Designing a minibinder against a four-helix bundle protein from Chloroflexota

The site on this four-helix bundle protein from Chloroflexota mixes greasy side chains with lysines, arginines, glutamates and a glycine-rich loop. A binder has to cover the nonpolar parts without stranding charges or backbone groups that would otherwise face water. None of these binders has been made or assayed, so every structure and binding effect here is a prediction.

Target sequence: MSDKFVKFEDWEKTVPDFIKKDSLWESLYYRVALYLYDLVWDDCEILQKDFRAKNNVGQVVRSSGGISANMEEAAGRGIGTPDYVRILKISLDEIRETRGWYYRSRHALPSELLEHRFKVIDRLKALVVNTLNSHKGNLGKKK

Starting binder, 63 residues: QPLSRLERAAPETWDRIPGLTDEDKAERLRFVRTVLRISEAFKHFDPDGDDEGFDAILAAAVA

Predicted complex (target, then binder):
Amino acid sequence: MSDKFVKFEDWEKTVPDFIKKDSLWESLYYRVALYLYDLVWDDCEILQKDFRAKNNVGQVVRSSGGISANMEEAAGRGIGTPDYVRILKISLDEIRETRGWYYRSRHALPSELLEHRFKVIDRLKALVVNTLNSHKGNLGKKK
Amino acid sequence: QPLSRLERAAPETWDRIPGLTDEDKAERLRFVRTVLRISEAFKHFDPDGDDEGFDAILAAAVA
Repeated sequence: MSDKFVKFEDWEKTVPDFIKKDSLWESLYYRVALYLYDLVWDDCEILQKDFRAKNNVGQVVRSSGGISANMEEAAGRGIGTPDYVRILKISLDEIRETRGWYYRSRHALPSELLEHRFKVIDRLKALVVNTLNSHKGNLGKKK
Repeated sequence: QPLSRLERAAPETWDRIPGLTDEDKAERLRFVRTVLRISEAFKHFDPDGDDEGFDAILAAAVA
């Protein structure tokens, strides 16, 4: 399984230094979100070839891109602020939606690939959920 | 030891917030350090690795 898919460590080596110099790069959840997007990009070549599955391409590209994009916006609001927490929760919503598009795409993707992608998505979700749960203002409160 | 880039960059956004107390800033810095601790706990991110090992490492990092 691991020998068939791009490993996170190998993917990291491909990322240019001008991206790695951003302070947000120090956050694992941000690196994993970018890694997931590149996996989505590759998987969309498969989806594009299936007449029914190609309709999922636009959706999963948008939702998976929204994960890291909202992390960037959240950081811009100031890590640890209420706005940061609110916008990072939007990234969590995009993680959930991306998971849904992979399940809906299961008819056009190999089962080993799906298993790998679900593991990446679910671990990204755990990183973000645990980050949010460590914030004092996120103790189950709505606002 | 020098501050990480994230520890240096985060306070710059706080300085624009009127009325933020020193206690508020300290709490936000502790949160930034929790983000870093989670990130440092996973020297290698391996989705094919043991789920129980992943969960245990994550739980320890946020404790």

The binder has three helices. The first lies by target S23, E26 and G78, the second runs from the target's G80 loop toward L28, and the third rests on target R123, A126, L127 and N130. Each design is built on the best design so far and compared with it.

The first substitution is P47F, in the loop between binder helices 2 and 3, where proline packs against target H116, K119 and V120. This design is superior by the score, and F47 is carried forward. The ring reaches target F8, V32, R123 and L127, taking over F8 and V32 from binder F45, while binder D46 gains a salt bridge to target K7. Phenylalanine probably fills a hydrophobic hollow that proline cannot reach.

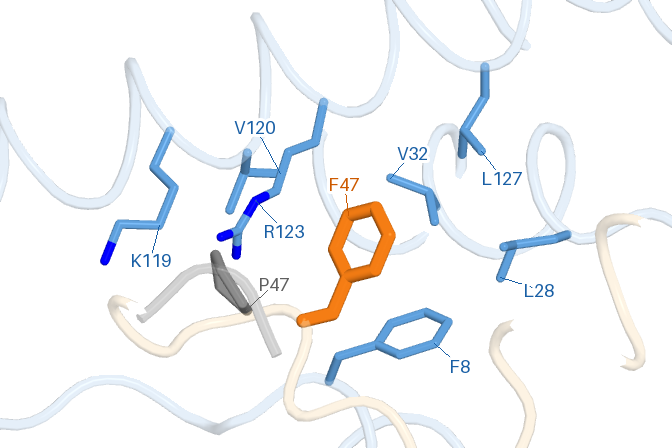
P47F near target F8, V32, R123 and L127, with the old side chain gray, the new one orange and target residues blue. Dashes in these pictures mark polar contacts in a single prediction; the text counts only contacts that most of the models share.

Next come L20I, L36P and F45V. Binder loop residue L20 has no steady contact, L36 in helix 2 touches target E26, and loop residue F45 touches target R123. The result is inferior by the score. None of the new residues holds a contact. Proline may disturb the helix, since it lacks a backbone NH, but the loss of the F45 ring could also matter.

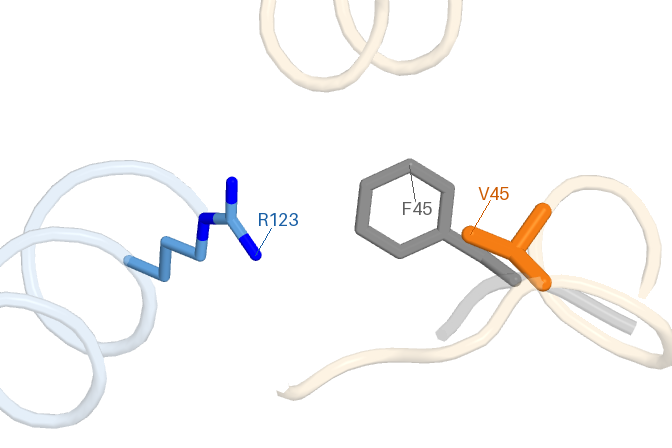
F45V beside target R123.

L6Y changes a helix 1 leucine that packs on target S23 and I79 and hydrogen bonds through its backbone to E26. By the score the two are about level, so leucine stays. Tyrosine keeps the packing, adds target L24 and bonds to Y84, but loses the E26 bond. The position seems to have room for a ring without profiting from it.

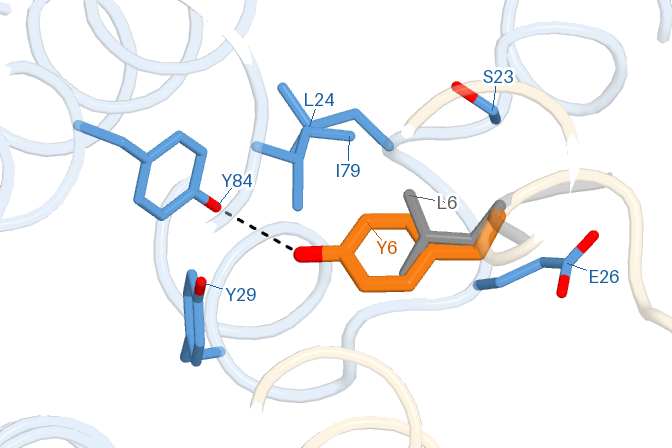
L6Y among target S23, L24, E26, I79 and Y84.

R28D is paired with F54R. In binder helix 2, R28 lies against target G80 and T81, and in helix 3, F54 covers target R123, A126 and L127. The pair is far inferior by the score. D28 retains only G80, and R54 gives up the packing while bringing a positive charge close to target R123. That repulsion at a nonpolar contact is a likely cause, though D28 may contribute.

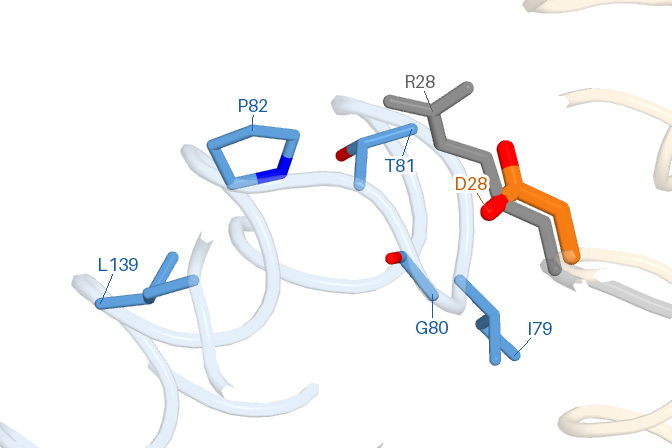
R28D by target I79, G80, T81 and P82.

Another design combines S4N, G19Y and V32M. Binder loop residue S4 grazes target E26, G19 has no steady partner, and V32 in helix 2 packs on target I79. The score is essentially unchanged, and none is kept. N4 bonds to E26, Y19 finds no partner and M32 still meets I79. Binder residues 5 and 6 lose their backbone bonds to E26, perhaps cancelling any gain.

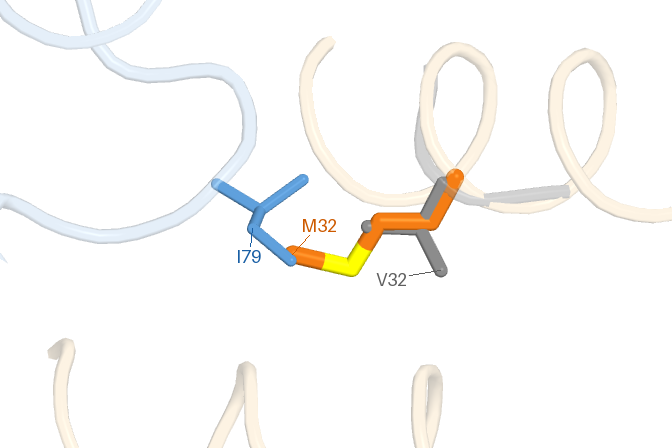
V32M next to target I79.

W14Y and F31H go in together. W14 in helix 1 only brushes target I79, whereas F31 in helix 2 packs on target I79, G80, Y84, T131, H135 and L139. The score rates this design superior, and both substitutions are kept. Y14 packs on target G78 and T81 and bonds to the I79 backbone. H31 packs less widely but bonds to target H135 and N138. Rings with polar groups may suit the exposed backbone and polar side chains here, though neither substitution can be credited alone.

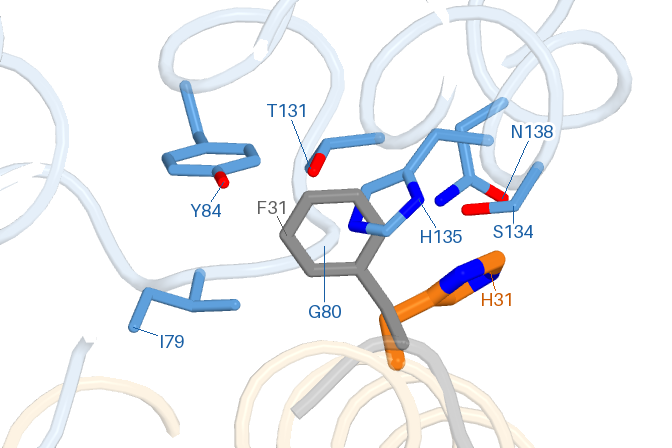
F31H among target G80, Y84, T131, H135 and N138.

L6M comes with F47E. Binder L6 touches target S23, E26 and I79, and F47 sits against target F8, V32, R123 and L127. This design proves far inferior by the score. It has no reliably predicted pose, so its contacts cannot be read. A carboxylate in the hydrophobic hollow is a more plausible culprit than the mild exchange of leucine for methionine.

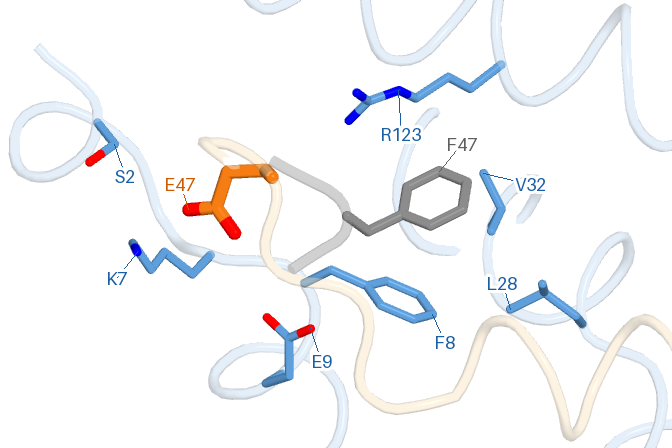
F47E laid onto the earlier design's pose, near target F8, L28, V32 and R123.

F42W and L58H alter two neighboring contacts: F42 in helix 2 packs on target L28 and L127, and L58 in helix 3 on target A126, L127 and N130. By the score, the outcome is far inferior. W42 adds A126, while H58 bonds to N130 but leaves A126 and L127. Binder S39 also loses its bond to the target E26 backbone. A polar residue at 58 may be a poor trade, or the larger tryptophan may shift the helices.

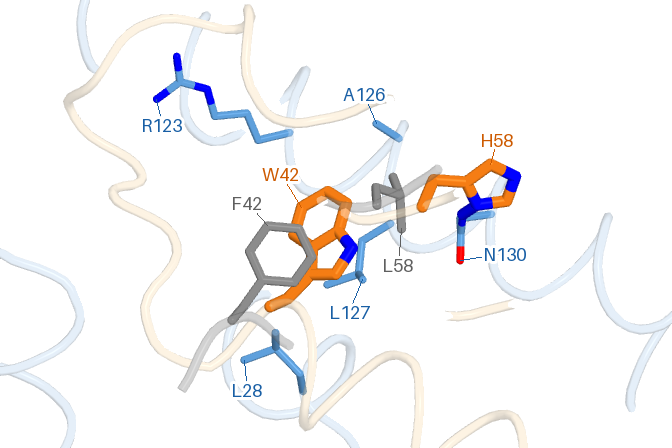
F42W and L58H against target L28, A126, L127 and N130.

Now take E27D, H31L and G49S. In helix 2, E27 skims target N138, and H31 packs on target G80 and H135 and bonds to H135 and N138. Loop residue G49 bonds through its backbone to target K119 and R123. The trio is inferior by the score. D27 and S49 keep the old contacts, while L31 packs on target I79, G80, Y84 and H135 without hydrogen bonding. Lost polarity could explain it, as could a loop shape that prefers glycine.

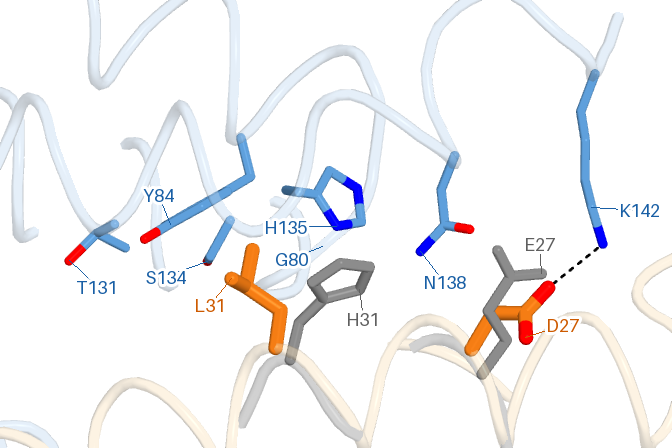
H31L and E27D near target G80, Y84, H135 and N138.

R28H and S39N both lie in helix 2. Binder R28 now reaches target G80, T81, N138 and K143, close to the like charge of K141. S39 packs on target L28 and bonds to the backbone of E26 and L28. The score ranks this design inferior. H28 stays on G80 and T81, bonding to the G80 backbone, but N39 swaps both backbone bonds for one to target R31. Serine's small hydroxyl may fit that stretch of backbone better than an amide.

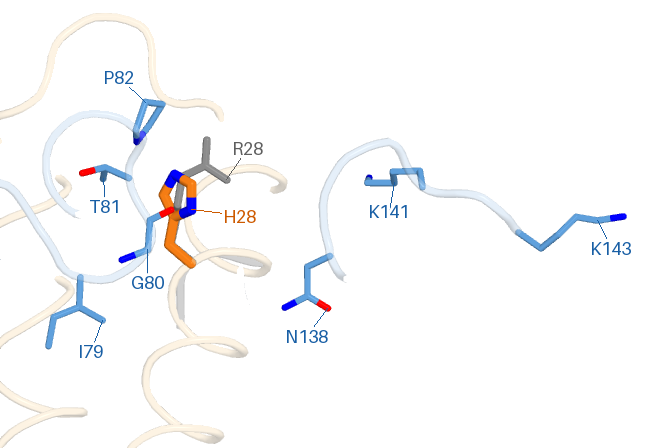
R28H near target G80, T81, N138, K141 and K143.

A9E replaces a helix 1 alanine in marginal contact with target S23. It comes out about even by the score and is not kept. E9 bonds to S23, while binder H31 trades its bonds to target H135 and N138 for packing on Y84 and T131. An exposed hydrogen bond probably gains little over bonding to water.

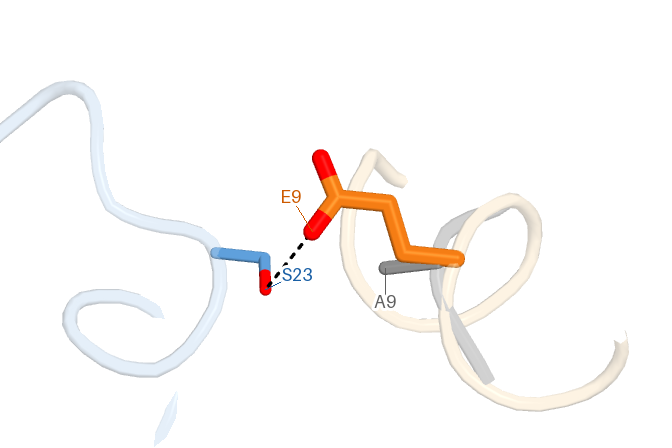
A9E beside target S23.

G19L and D48S are both in binder loops. G19 barely reaches target K143, while D48 packs on target K7 and H116 and bonds to Y35, H116, the F8 backbone and, through its own backbone, K119. This design is far inferior by the score. L19 has no steady contact, and S48 keeps only K7 packing and a backbone bond to H116. Serine is probably too short, and lacks the charge, to hold that network, although leucine could also strain its own loop.

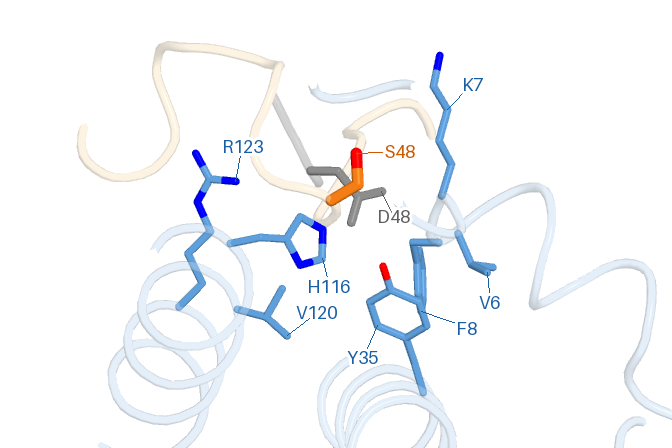
D48S among target K7, F8, Y35 and H116.

F47P, on its own, removes the binder ring that sits on target F8, V32, R123 and L127. The reversal is inferior by the score. Proline touches only target V120, and binder D48 loses its bonds to target F8 and K119. Binder F45 returns to F8 and V32 without making up the difference, which suggests that F47 both fills the hollow and positions the loop.

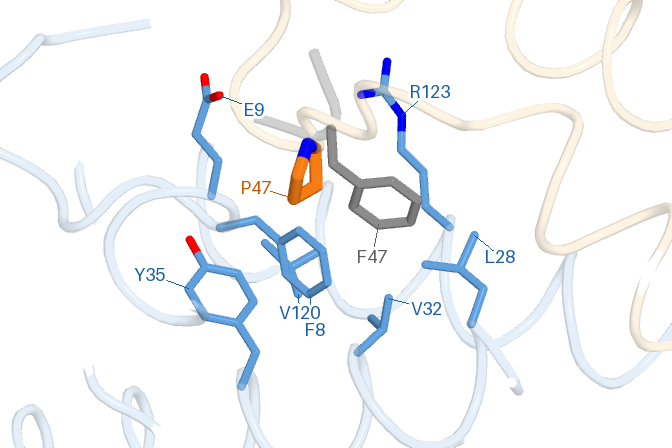
F47P near target F8, V32, V120 and R123.

Then come F45H, D46N and L58F. In the binder loop, F45 packs on target R123 and D46 pairs with target K7, while L58 in helix 3 covers target A126, L127 and N130. The score puts this combination down as far inferior. H45 and N46 make only glancing contacts, the salt bridge is gone, and F58 touches only N130. Either the loosened loop or an ill-fitting ring at 58 could be responsible.

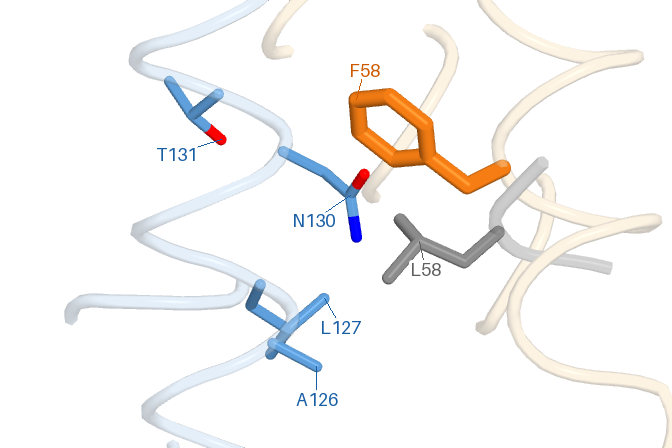
L58F by target A126, L127, N130 and T131.

P18Y, E27V and F54H change a binder loop proline with no steady contact, the helix 2 glutamate grazing target N138, and the helix 3 ring on target R123, A126 and L127. Together they are far inferior by the score. Y18 finds no partner, V27 picks up target L139, and H54 holds only R123. As with arginine, a more polar residue at 54 leaves A126 and L127, which may account for much of the drop.

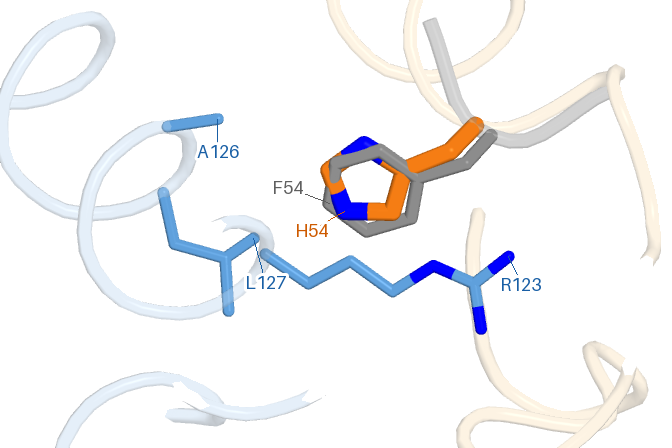
F54H against target R123, A126 and L127.

H31F is tried with S39N and G49S. Binder H31 bonds to target H135 and N138, S39 to the target backbone at E26 and L28, and G49, through its backbone, to target K119 and R123. This design is inferior by the score. F31 packs widely, including on target Y84, V85 and L88, S49 keeps its backbone bonds, and N39 again turns to target R31. The extra packing apparently does not repay the lost hydrogen bonds, but the three effects cannot be separated.

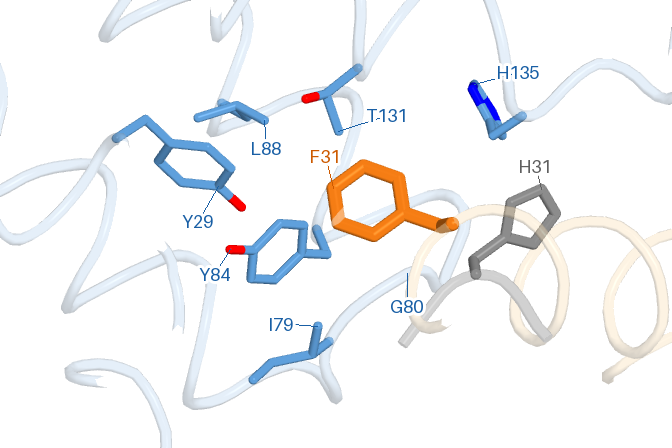
H31F among target I79, G80, Y84, L88, T131 and H135.

R5L accompanies I17K. R5 in helix 1 packs on target K21, S23 and E26, forms a salt bridge with E26 and bonds to the K20 and K21 backbone. Loop residue I17 lightly touches target R77 and T81. By the score the pair is inferior. L5 packs on S23, E26 and I79 but has no polar side chain to offer, and K17 has no steady contact. Binder T13 and Y14 both leave target G78, so either substitution may have unseated helix 1.

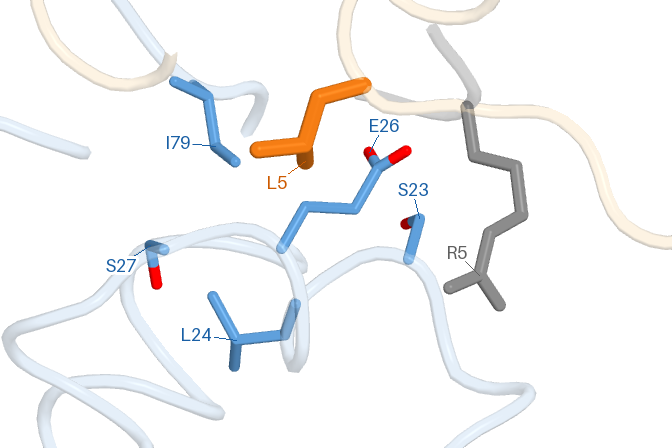
R5L, with the old binder laid onto the new pose, near target S23, E26 and I79.

F54W and L58A enlarge one helix 3 side chain and shrink another. Both original residues pack on target A126 and L127, with F54 also on R123 and L58 on N130. The design is far inferior by the score. W54 keeps R123 and L127, A58 scarcely reaches N130, and neither covers A126. Both are nonpolar, so shape seems to matter here as well as hydrophobicity.

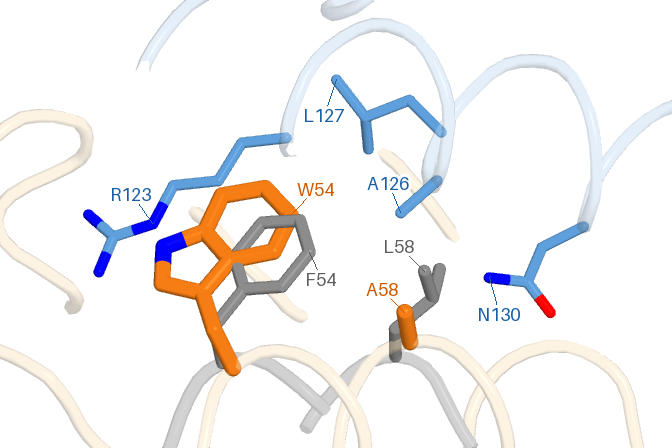
F54W and L58A against target R123, A126, L127 and N130.

R5K, R28S and D48E touch three separate regions. Binder R5 engages target K20, K21, S23 and E26, R28 stretches from target G80 and T81 toward K141 and K143, and D48 ties together target K7, F8, Y35, H116 and K119. This design is superior by the score, and all three are kept. K5 retains S23 and E26, though without the salt bridge, and binder S4 now bonds to E26. S28 bonds to the target G80 backbone and removes the positive charge near K141. E48 preserves the hydrogen bond network despite lying close to target E9. Relieved repulsion or a better reach at 48 might help, but the contacts do not single out a cause.

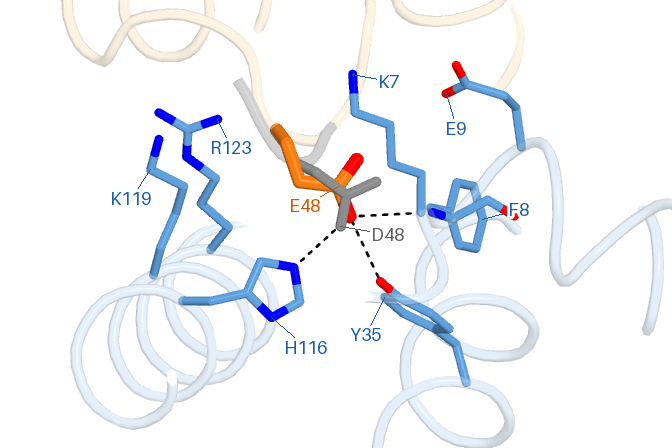
D48E among target K7, F8, E9, Y35, H116 and K119.

That design is the best overall. It carries R5K, W14Y, R28S, F31H, P47F and D48E, has a confidently predicted interface, and is far superior to the starting binder by the score.

Final binder: QPLSKLERAAPETYDRIPGLTDEDKAESLRHVRTVLRISEAFKHFDFEGDDEGFDAILAAAVA

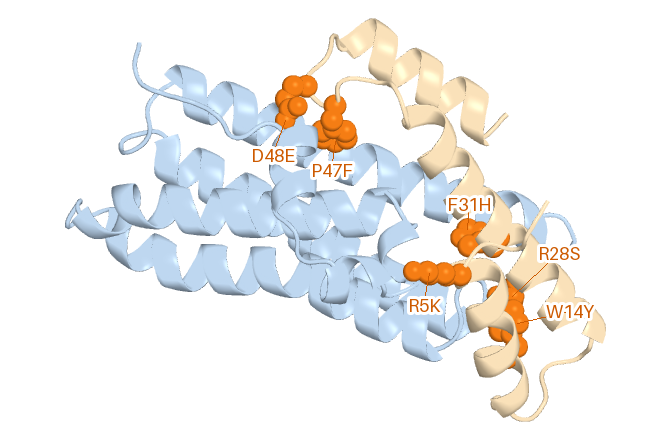
The whole final complex, with the target pale blue, the binder pale orange and the side chains that differ from the start as orange spheres.

For this target, the predictions most clearly favor phenylalanine at binder position 47, reaching target F8 and V32, since that substitution is tested alone in both directions. Around it they favor an acidic loop, with D46 by target K7, a carboxylate at 48 for target F8, Y35 and H116, and D51 by target R123. They also favor keeping F42, F54 and L58 over the target patch of L28, A126 and L127. Every design that alters 54 or 58 is far inferior, although each carries other substitutions too.

Elsewhere the evidence comes mostly from combined substitutions. It leans toward serine at binder 39 against the target backbone, tyrosine at 14 and serine at 28 along the target's glycine-rich loop, histidine at 31 near target Y84 and H135, and a basic residue at 5 near target E26. The particular hydrogen bonds of H31 seem negotiable, as its partner in the final design is target Y84.

The predictions argue against a charge at 47, polar or resized side chains at 54 and 58, a short neutral residue at 48, and proline within helix 2. Extra hydrogen bonds from binder positions 4, 6 and 9 bring no predicted gain in the designs tried.